Stepwise mutation of a minibinder against a phage tail assembly chaperone-like protein

The target is the phage tail assembly chaperone-like domain-containing protein from unclassified Chelatococcus.

Target sequence: MKRFVHYDPATLRIIQDNVGLDLVERPGLATAELPGNTPLGITDETHRIDPETLTVLPRPEAFTWGQALTVEAVRILRNGELIVTDAFMVPDRPISSELRDAWATYRQALRDLPDAGDAAAMVAAWPIRPDGIDAVIHLRTD

Starting binder sequence: MKYFLKARPKGEMTEEEVIEALEKIREKYPDVQLYANFYVDKKGKPVPKDITVYASEEISLDFLKEIVKQGFEVIEIELLQ

Backbone model:
């Protein structure tokens, strides 16, 4: 049996957790293979794609009911988002200067998140991505 | 591969039952590519969402009957370029 995920190559968000007789690529998505004995149940909330290796890694300590979100967990998520968005800052990427500036603004807001205070304040201050995706929607209190 | 098929379980199926079904389909149709995808329910349990088939030949009525026999309903068939 083959274990693998399909993920969005533009956002590195995990879309599908799969088991198959074959390792199958899907049009419009990228594929990351897992060890064959990896348990099912991978989601974008529990795992991420490492932008350097394009492999599946656990997200730092996922929220469960009754656990506090820590400043360190939010910093790790922020660092991951900076890494994922590095692709928009590459000089050769064919995007408009307006869109590139929007990504630069988003990334600067991410760098400034620790100034907001505790973990809840950092999540509240987390900006919406220029593509309209809310990277921390599941962590927001409102 | 020229053809894509997606099918979902008609009823509840365990992970093991889905894997067994894929193996039975492969036994009869060794040239198709097969996988299943899963979602996580509210209790954190992986649940089968659907199966996907890629085939290099036109999808036959006998193949569709096998998919149904294994407990799935076809939800999508497409010709790929």
């Amino acid at each position: 049996m083959k274990r693998f995920v399909h993920y969005d190559p533009a956002t590195l968000r995990i879309i599908q957790d799969n088991v198959g007789l074959d390792l199958v690529e899907r049009p419009g998505l990228a594929t990351a293979e897992l060890p064959g004995n990896t348990p099912l149940g991978i989601t974008d909330e529990t795992h991420r794609i490492d932008p350097e290796t394009l492999t599946v890694l656990p997200r730092p300590e996922a929220f469960t009911w009754g656990q506090a979100l820590t400043v360190e967990a939010v910093r790790i998520l922020r660092n991951g988002e900076l890494i994922v968005t590095d692709a928009f800052m590459v000089p050769d990427r064919p995007i408009s200067s307006e869109l590139r500036d929007a990504w630069a603004t988003y990334r600067q807001a991410l760098r400034d998140l620790p100034d907001a205070g505790d973990a809840a304040a950092m999540v509240a201050a987390w900006p919406i991505r220029p593509d309209g995706i809310d990277a921390v929607i599941h962590l927001r209190t409102d | 591969m020229k053809y894509f098929l997606k099918a979902r379980p008609k009823g509840e199926m365990t992970e093991e039952e889905v894997i067994e079904a894929l193996e039975k389909i492969r036994e009869k149709y060794p040239d198709v590519q097969l996988y299943a995808n899963f979602y996580v329910d509210k209790k954190g349990k992986p649940v089968p969402k659907d199966i996907t088939v890629y085939a290099s030949e036109e999808i036959s009525l006998d193949f569709l009957k096998e998919i149904v026999k294994q407990g799935f309903e076809v939800i999508e068939i497409e010709l790929l370029q």

All structures and effects on binding described here are computational predictions, not experimental measurements.

Step 1. Q33T, in strand 2, is predicted to leave an about equally good binder, and the starting design remains the incumbent. The glutamine lies against target D22 and V24, whereas the shorter threonine reaches only D22. The contact between this side chain and target V24 therefore appears to contribute little.

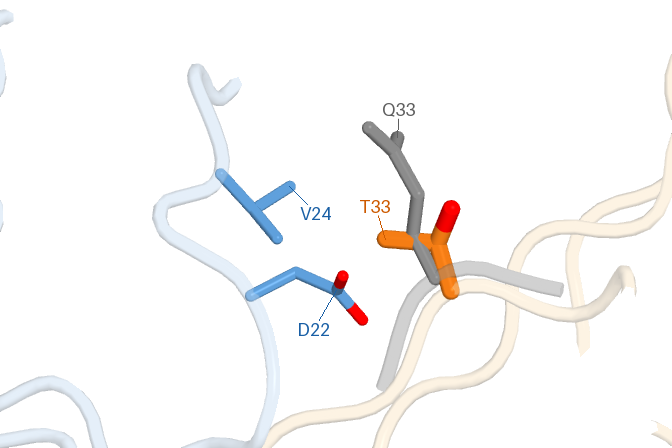
Q33T beside target D22 and V24, with the old side chain in gray, the new one in orange and target residues in blue. These views use one predicted model apiece and draw its polar contacts as dashes; the description keeps to bonds found in a majority of the models.

Step 2. A36I, in strand 2, registers as a large predicted regression from the incumbent and is discarded. The backbone of A36 hydrogen-bonds to that of target V19, pairing a binder strand with a target strand. With isoleucine, the binder cannot be placed reliably on the target. A plausible reading is that the larger side chain does not fit where the two backbones must approach closely.

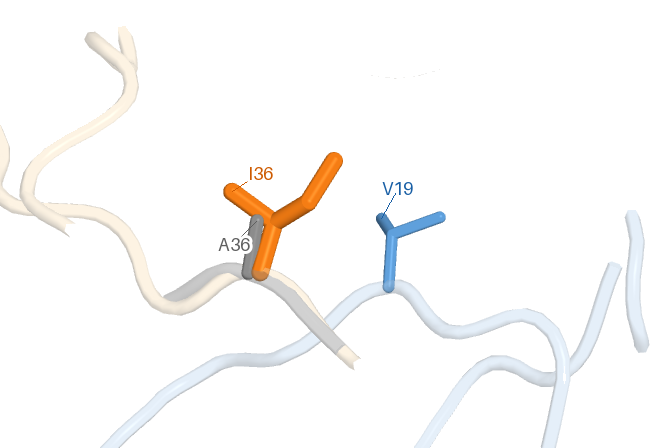
A36I, shown with target V19.

Step 3. The prediction for R26W, in helix 1, is that it weakens binding, so it is not kept. Binder R26 rests against target L21 and forms a salt bridge with target D22. Tryptophan preserves the nonpolar contact but has no charge to offer the aspartate. Nearby, binder L22 moves from target L21 to M1, and target D22 loses both its contact with binder Q33 and its backbone pairing with binder L34. The missing charge, the bulky ring or both may be responsible.

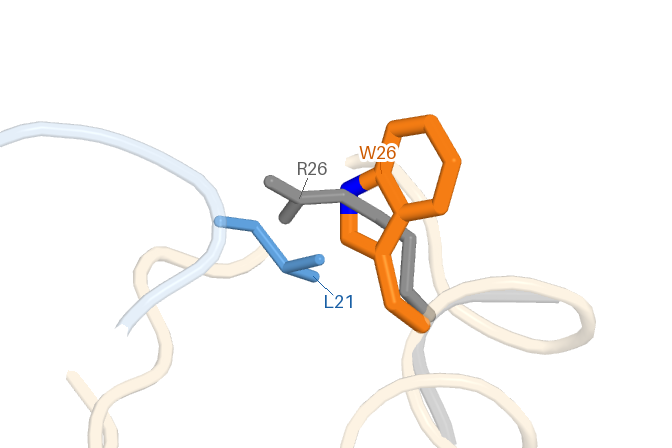
R26W near target L21, with the previous binder superimposed on the new pose.

Step 4. R26Q leaves a binder that is predicted to be weaker, and arginine stays. Glutamine also touches target L21 without forming the salt bridge to D22. Binder L22 and Q33 lose their respective contacts with target L21 and D22, and binder K6 is no longer near the like-charged target R26. Since a slim polar residue and a large aromatic one both fall short, loss of the positive charge is the simplest shared explanation.

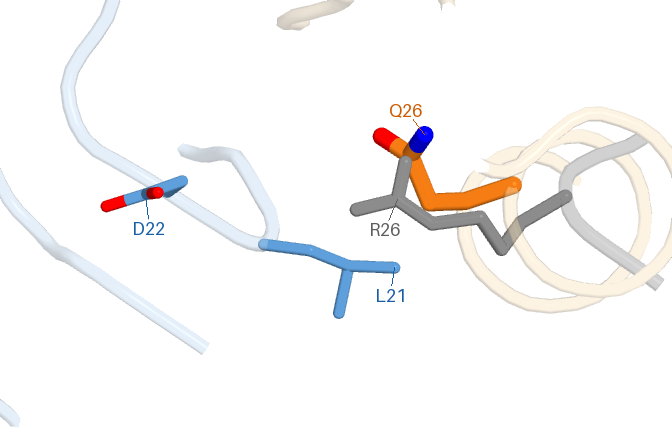
R26Q, shown with target L21 and D22.

Step 5. Against the incumbent, A36L is computed to be a large regression and is dropped. No dependable model of the complex emerges, so the fate of the backbone hydrogen bond to target V19 cannot be read. Leucine branches farther from the backbone than isoleucine yet also fares badly, which suggests that size, more than branching, is the difficulty at this strand 2 position.

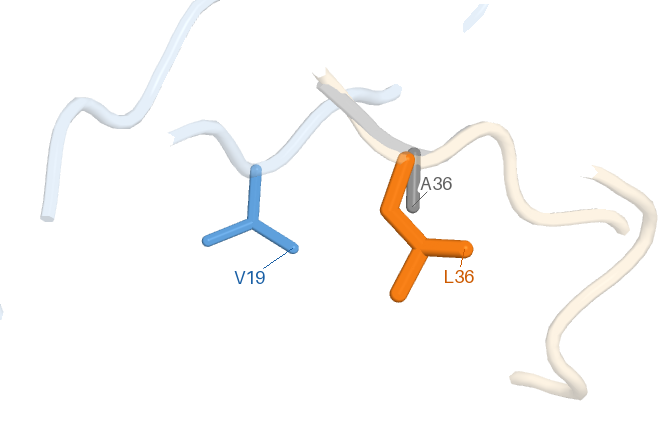
A36L, shown with target V19.

Step 6. The expectation from the model is that Y35H, in strand 2, greatly weakens binding, and it is rejected. The tyrosine sits on a patch formed by target F4, H6, N18 and V24. The histidine variant has no trustworthy bound arrangement. Its smaller, more polar ring probably covers this partly aromatic surface too poorly to anchor the strand.

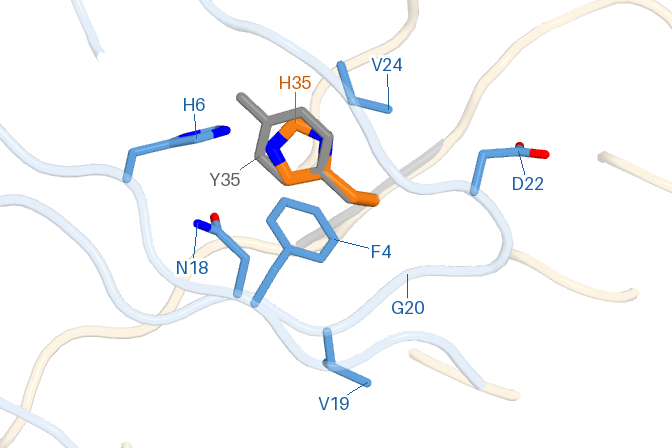
Y35H among target residues including F4, H6, N18 and V24.

Step 7. V68E, in helix 2, yields a binder predicted to be stronger, which becomes the incumbent. Neither valine nor glutamate makes a persistent contact with the target here, so the contacts do not explain the gain. An indirect effect on the binder's helix or overall charge is possible.

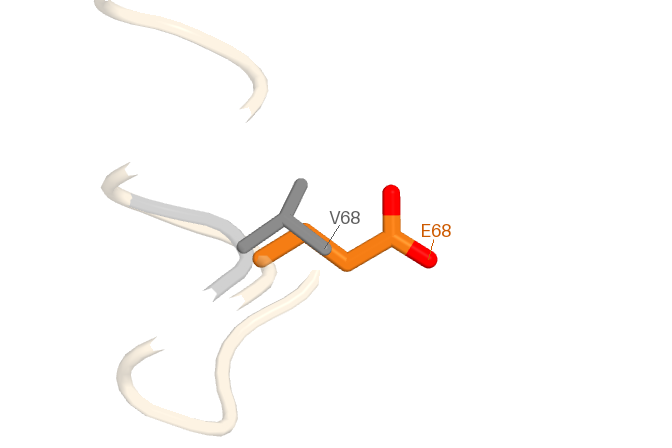
V68E, with no target residue close enough to be drawn.

Step 8. T52V, in strand 3, amounts to essentially no predicted change from the incumbent and is not adopted. Threonine only grazes target R26, and the similarly shaped valine has no lasting target contact. Some contacts present in the incumbent also disappear: those of binder F4 with target V24 and P27, and that of binder E23 with target L21. Their loss at no evident cost suggests that they are peripheral.

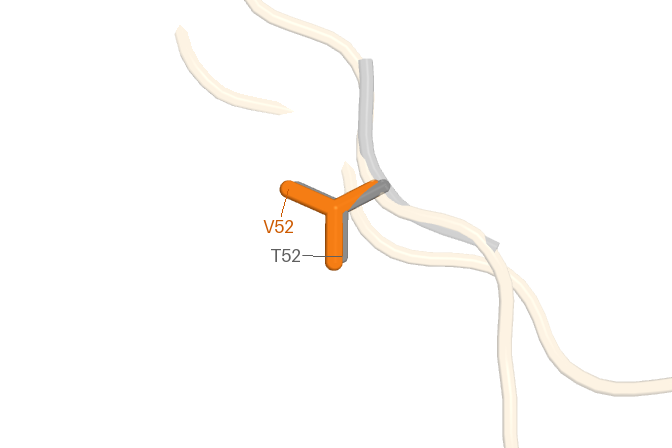
T52V, with the previous binder superimposed on the new pose and no target residue near enough to be drawn.

Step 9. The model indicates that Q33Y weakens binding, and the incumbent stands. Both the incumbent's glutamine and the new tyrosine lie against target D22, so the contacts offer no clear cause. Given that threonine is tolerated, this part of strand 2 may simply accommodate a large, rigid ring poorly.

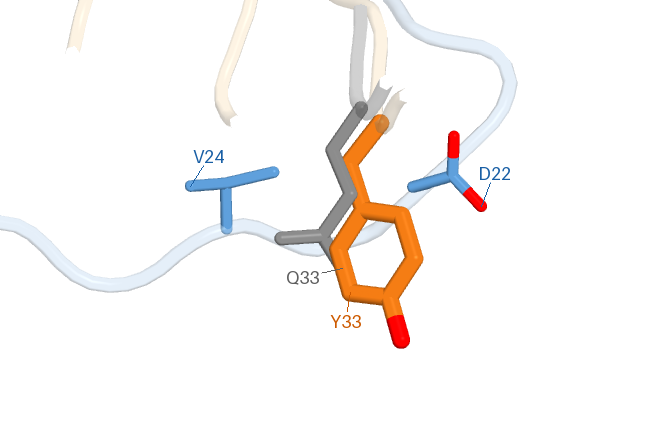
Q33Y, shown with target D22 and V24.

Step 10. E15M, in helix 1, leaves a much weaker binder in the prediction and is discarded. Methionine touches target L40 as glutamate does, but the binder shifts on the target. Binder F38 loses its backbone hydrogen bond to target D17 and instead leans against D17 and N18, while binder V40 parts from target T43. The cost probably comes from this disturbed strand pairing, which a more hydrophobic partner for target L40 does not offset.

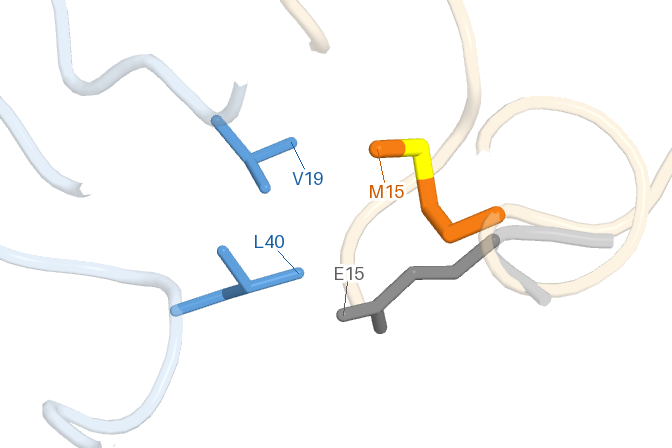
E15M near target V19 and L40, with the previous binder superimposed on the new pose.

Step 11. For L22I, in helix 1, the computed result is a large regression from the incumbent, and leucine is retained. Leucine contacts target L21, and isoleucine contacts both L21 and M1. Binder F4 and E23 lose the same contacts as in step 8, where their loss is harmless, so the contacts do not account for so large an effect. Branching next to the backbone is less favorable in a helix and may alter how helix 1 sits.

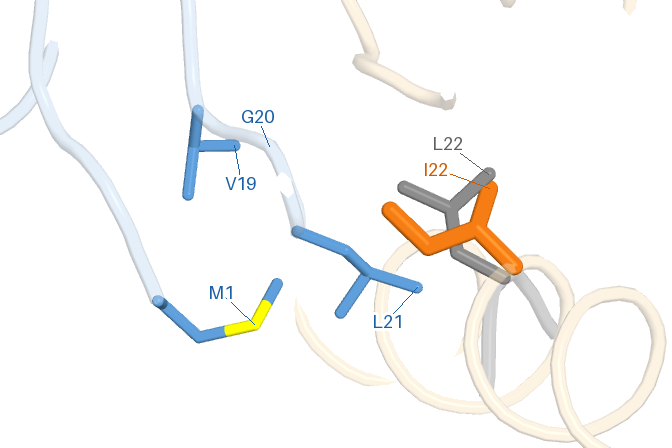
L22I, shown with target M1, V19, G20 and L21.

Step 12. R26Q, now made in the design carrying V68E, is expected to weaken binding and is not kept. Glutamine again preserves contact with target L21 and gives up the salt bridge to D22. The surrounding changes differ from those in step 4: binder I19 and Q33 gain target V19 and V24, respectively, while binder F4 leaves target V24, R26 and P27. The same outcome amid different secondary changes strengthens the case for the salt bridge.

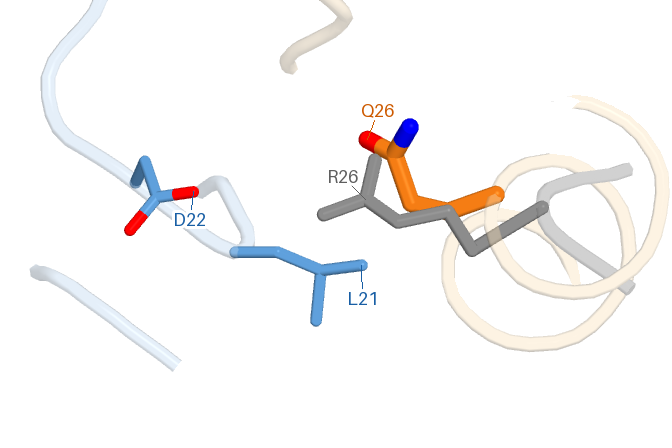
R26Q beside target L21 and D22.

Step 13. E23S, in helix 1, gives a binder modelled as weaker, and glutamate stays. E23 lies along target L21, which the short serine scarcely reaches, and binder F4 loses target V24 and P27. These contacts appear dispensable in step 8, so they are an incomplete explanation. The lower helix propensity of serine or the removal of a negative charge may contribute.

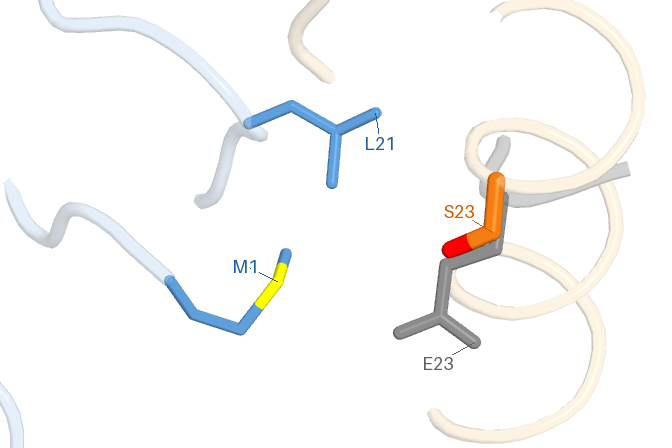
E23S, shown with target M1 and L21.

Step 14. N37T, in strand 2, registers as a predicted improvement on the incumbent and is carried forward with V68E. Asparagine merely rests against target Q16, whereas threonine keeps that contact and hydrogen-bonds to target Q16 and N18. Elsewhere, binder Q33 gains target V24, and binder F4 loses target V24, R26 and P27. The new hydrogen bonds are the likely source of the gain, perhaps helped by threonine's preference for β-strands.

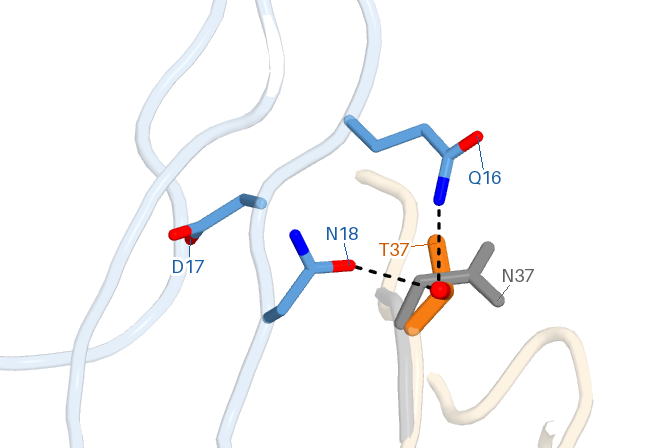
N37T, shown with target Q16, D17 and N18.

Step 15. The prediction is that I19D, in helix 1, weakens binding, so it is dropped. Isoleucine meets the nonpolar target residues M1 and V19. Aspartate reaches only M1, and binder Q33 also loses target V24. A short, charged side chain is costly to shield from water and presumably suits this hydrophobic surface poorly.

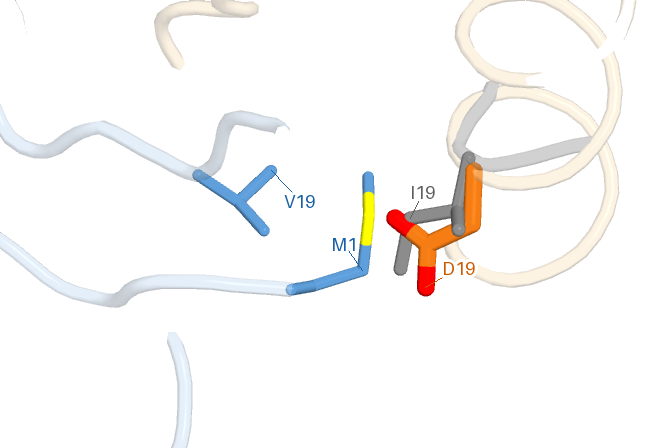
I19D near target M1 and V19, with the previous binder superimposed on the new pose.

Step 16. K6E, in strand 1, is computed to leave a stronger binder and joins N37T/V68E in the incumbent. Lysine places a positive charge close to target R26. Glutamate makes only glancing contact with that arginine, so relief of repulsion is a likelier explanation than a direct ion pair. Target R26 also gains a contact with binder F4 and a hydrogen bond with binder Y35, which may add to the benefit.

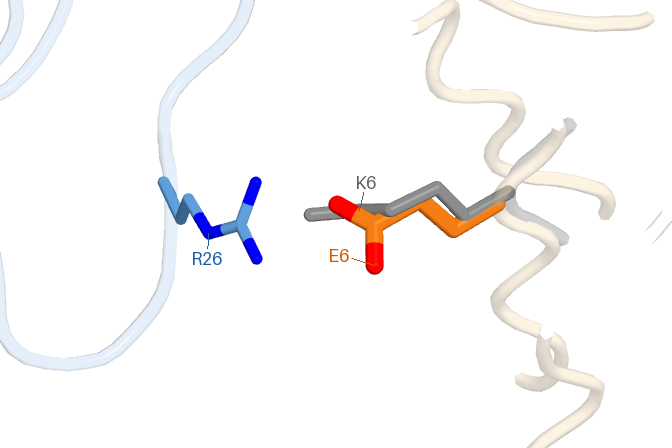
K6E, shown with target R26.

Step 17. Relative to the incumbent, Y54F, in strand 3, brings no appreciable predicted change, and tyrosine is kept. Either ring lies against target V24 and P27. The contact seems to rely on the aromatic surface, with little contribution from the hydroxyl group.

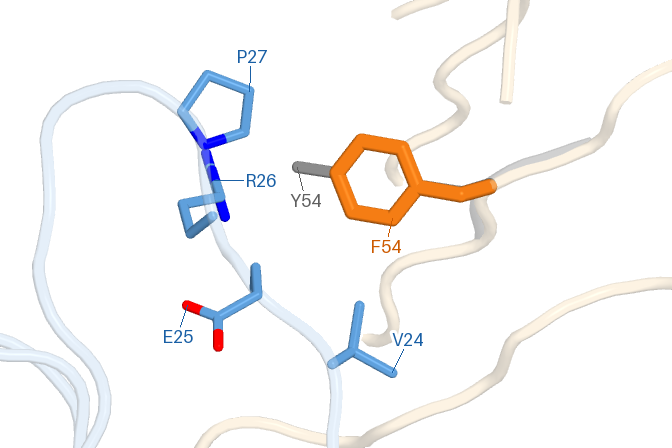
Y54F, shown with target V24, E25, R26 and P27.

Step 18. D50E, in strand 3, is expected to leave binding about unchanged and is not adopted. Aspartate has no consistent target contact, and the longer glutamate just brushes target R26. The charge is the same, and the extra reach apparently creates no useful interaction.

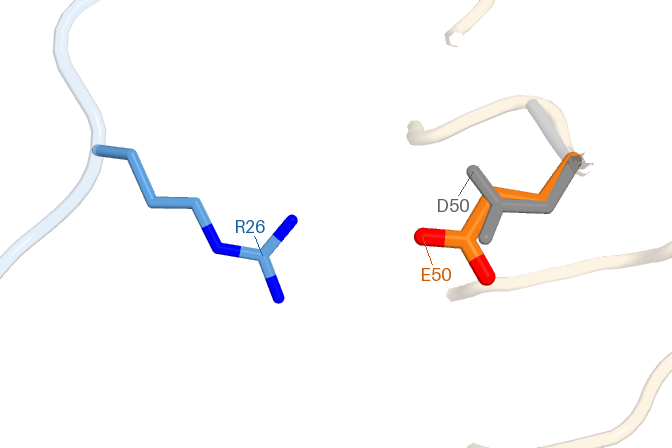
D50E, shown with target R26.

Step 19. Q33L leaves a binder predicted to be about as good, and the incumbent is unchanged. Leucine contacts target D22 and V24 just as glutamine does. Taken with the threonine and tyrosine variants, this suggests that this strand 2 position accepts small or medium side chains of either polarity more readily than a large ring.

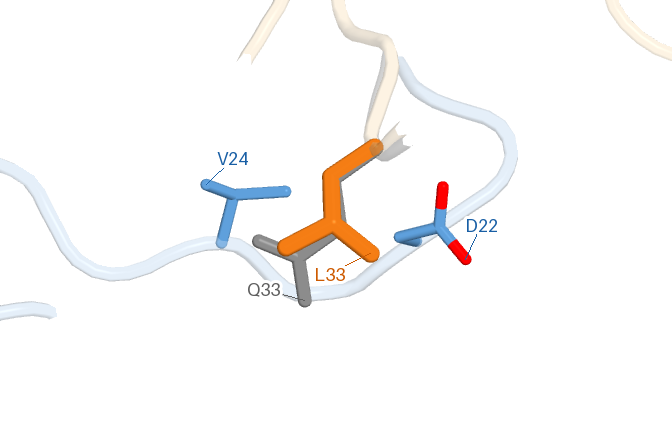
Q33L near target D22 and V24, with the previous binder superimposed on the new pose.

The best design overall is K6E/N37T/V68E. It is predicted to bind far better than the starting design, and its interface is modelled with confidence.

Final binder sequence: MKYFLEARPKGEMTEEEVIEALEKIREKYPDVQLYATFYVDKKGKPVPKDITVYASEEISLDFLKEIEKQGFEVIEIELLQ

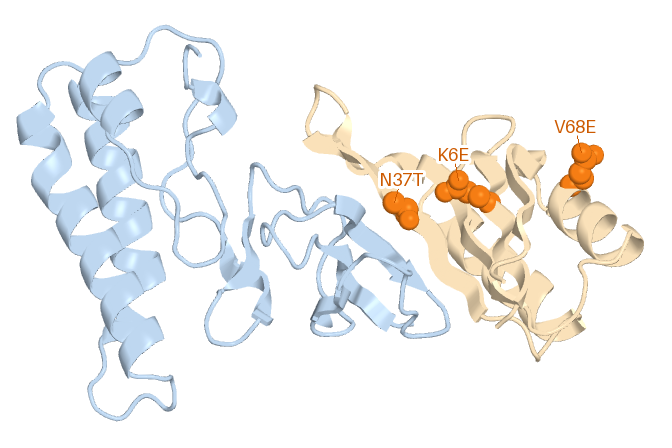
The whole final complex, with the target in pale blue, the binder in pale orange and the side chains changed by K6E/N37T/V68E as orange spheres.

Against this target, the predictions favor a binder strand that pairs closely with the target backbone, through binder L34, A36 and F38 opposite target L21, V19 and D17. Along that strand they favor tyrosine at position 35 to cover target F4, H6, N18 and V24, a small residue such as alanine at 36, and threonine at 37 to hydrogen-bond with target Q16 and N18. The nonpolar binder residues F38, V40 and P46 extend the modelled interface to the target loop around L40, although none of them is varied here.

In helix 1, the predictions favor arginine at position 26 to pair with target D22, leucine at 22 against target L21, and a hydrophobic residue at 19 near target M1, with glutamate retained at 15 and 23. Glutamate is also preferred to lysine at position 6, near target R26, and to valine at 68, for reasons the contacts do not reveal. Binder positions 33, 50, 52 and 54 tolerate modest changes without gain. The changes to avoid, by these predictions, are added bulk at 36, histidine at 35, isoleucine at 22 and methionine at 15, followed by a neutral residue at 26, aspartate at 19, serine at 23 and tyrosine at 33.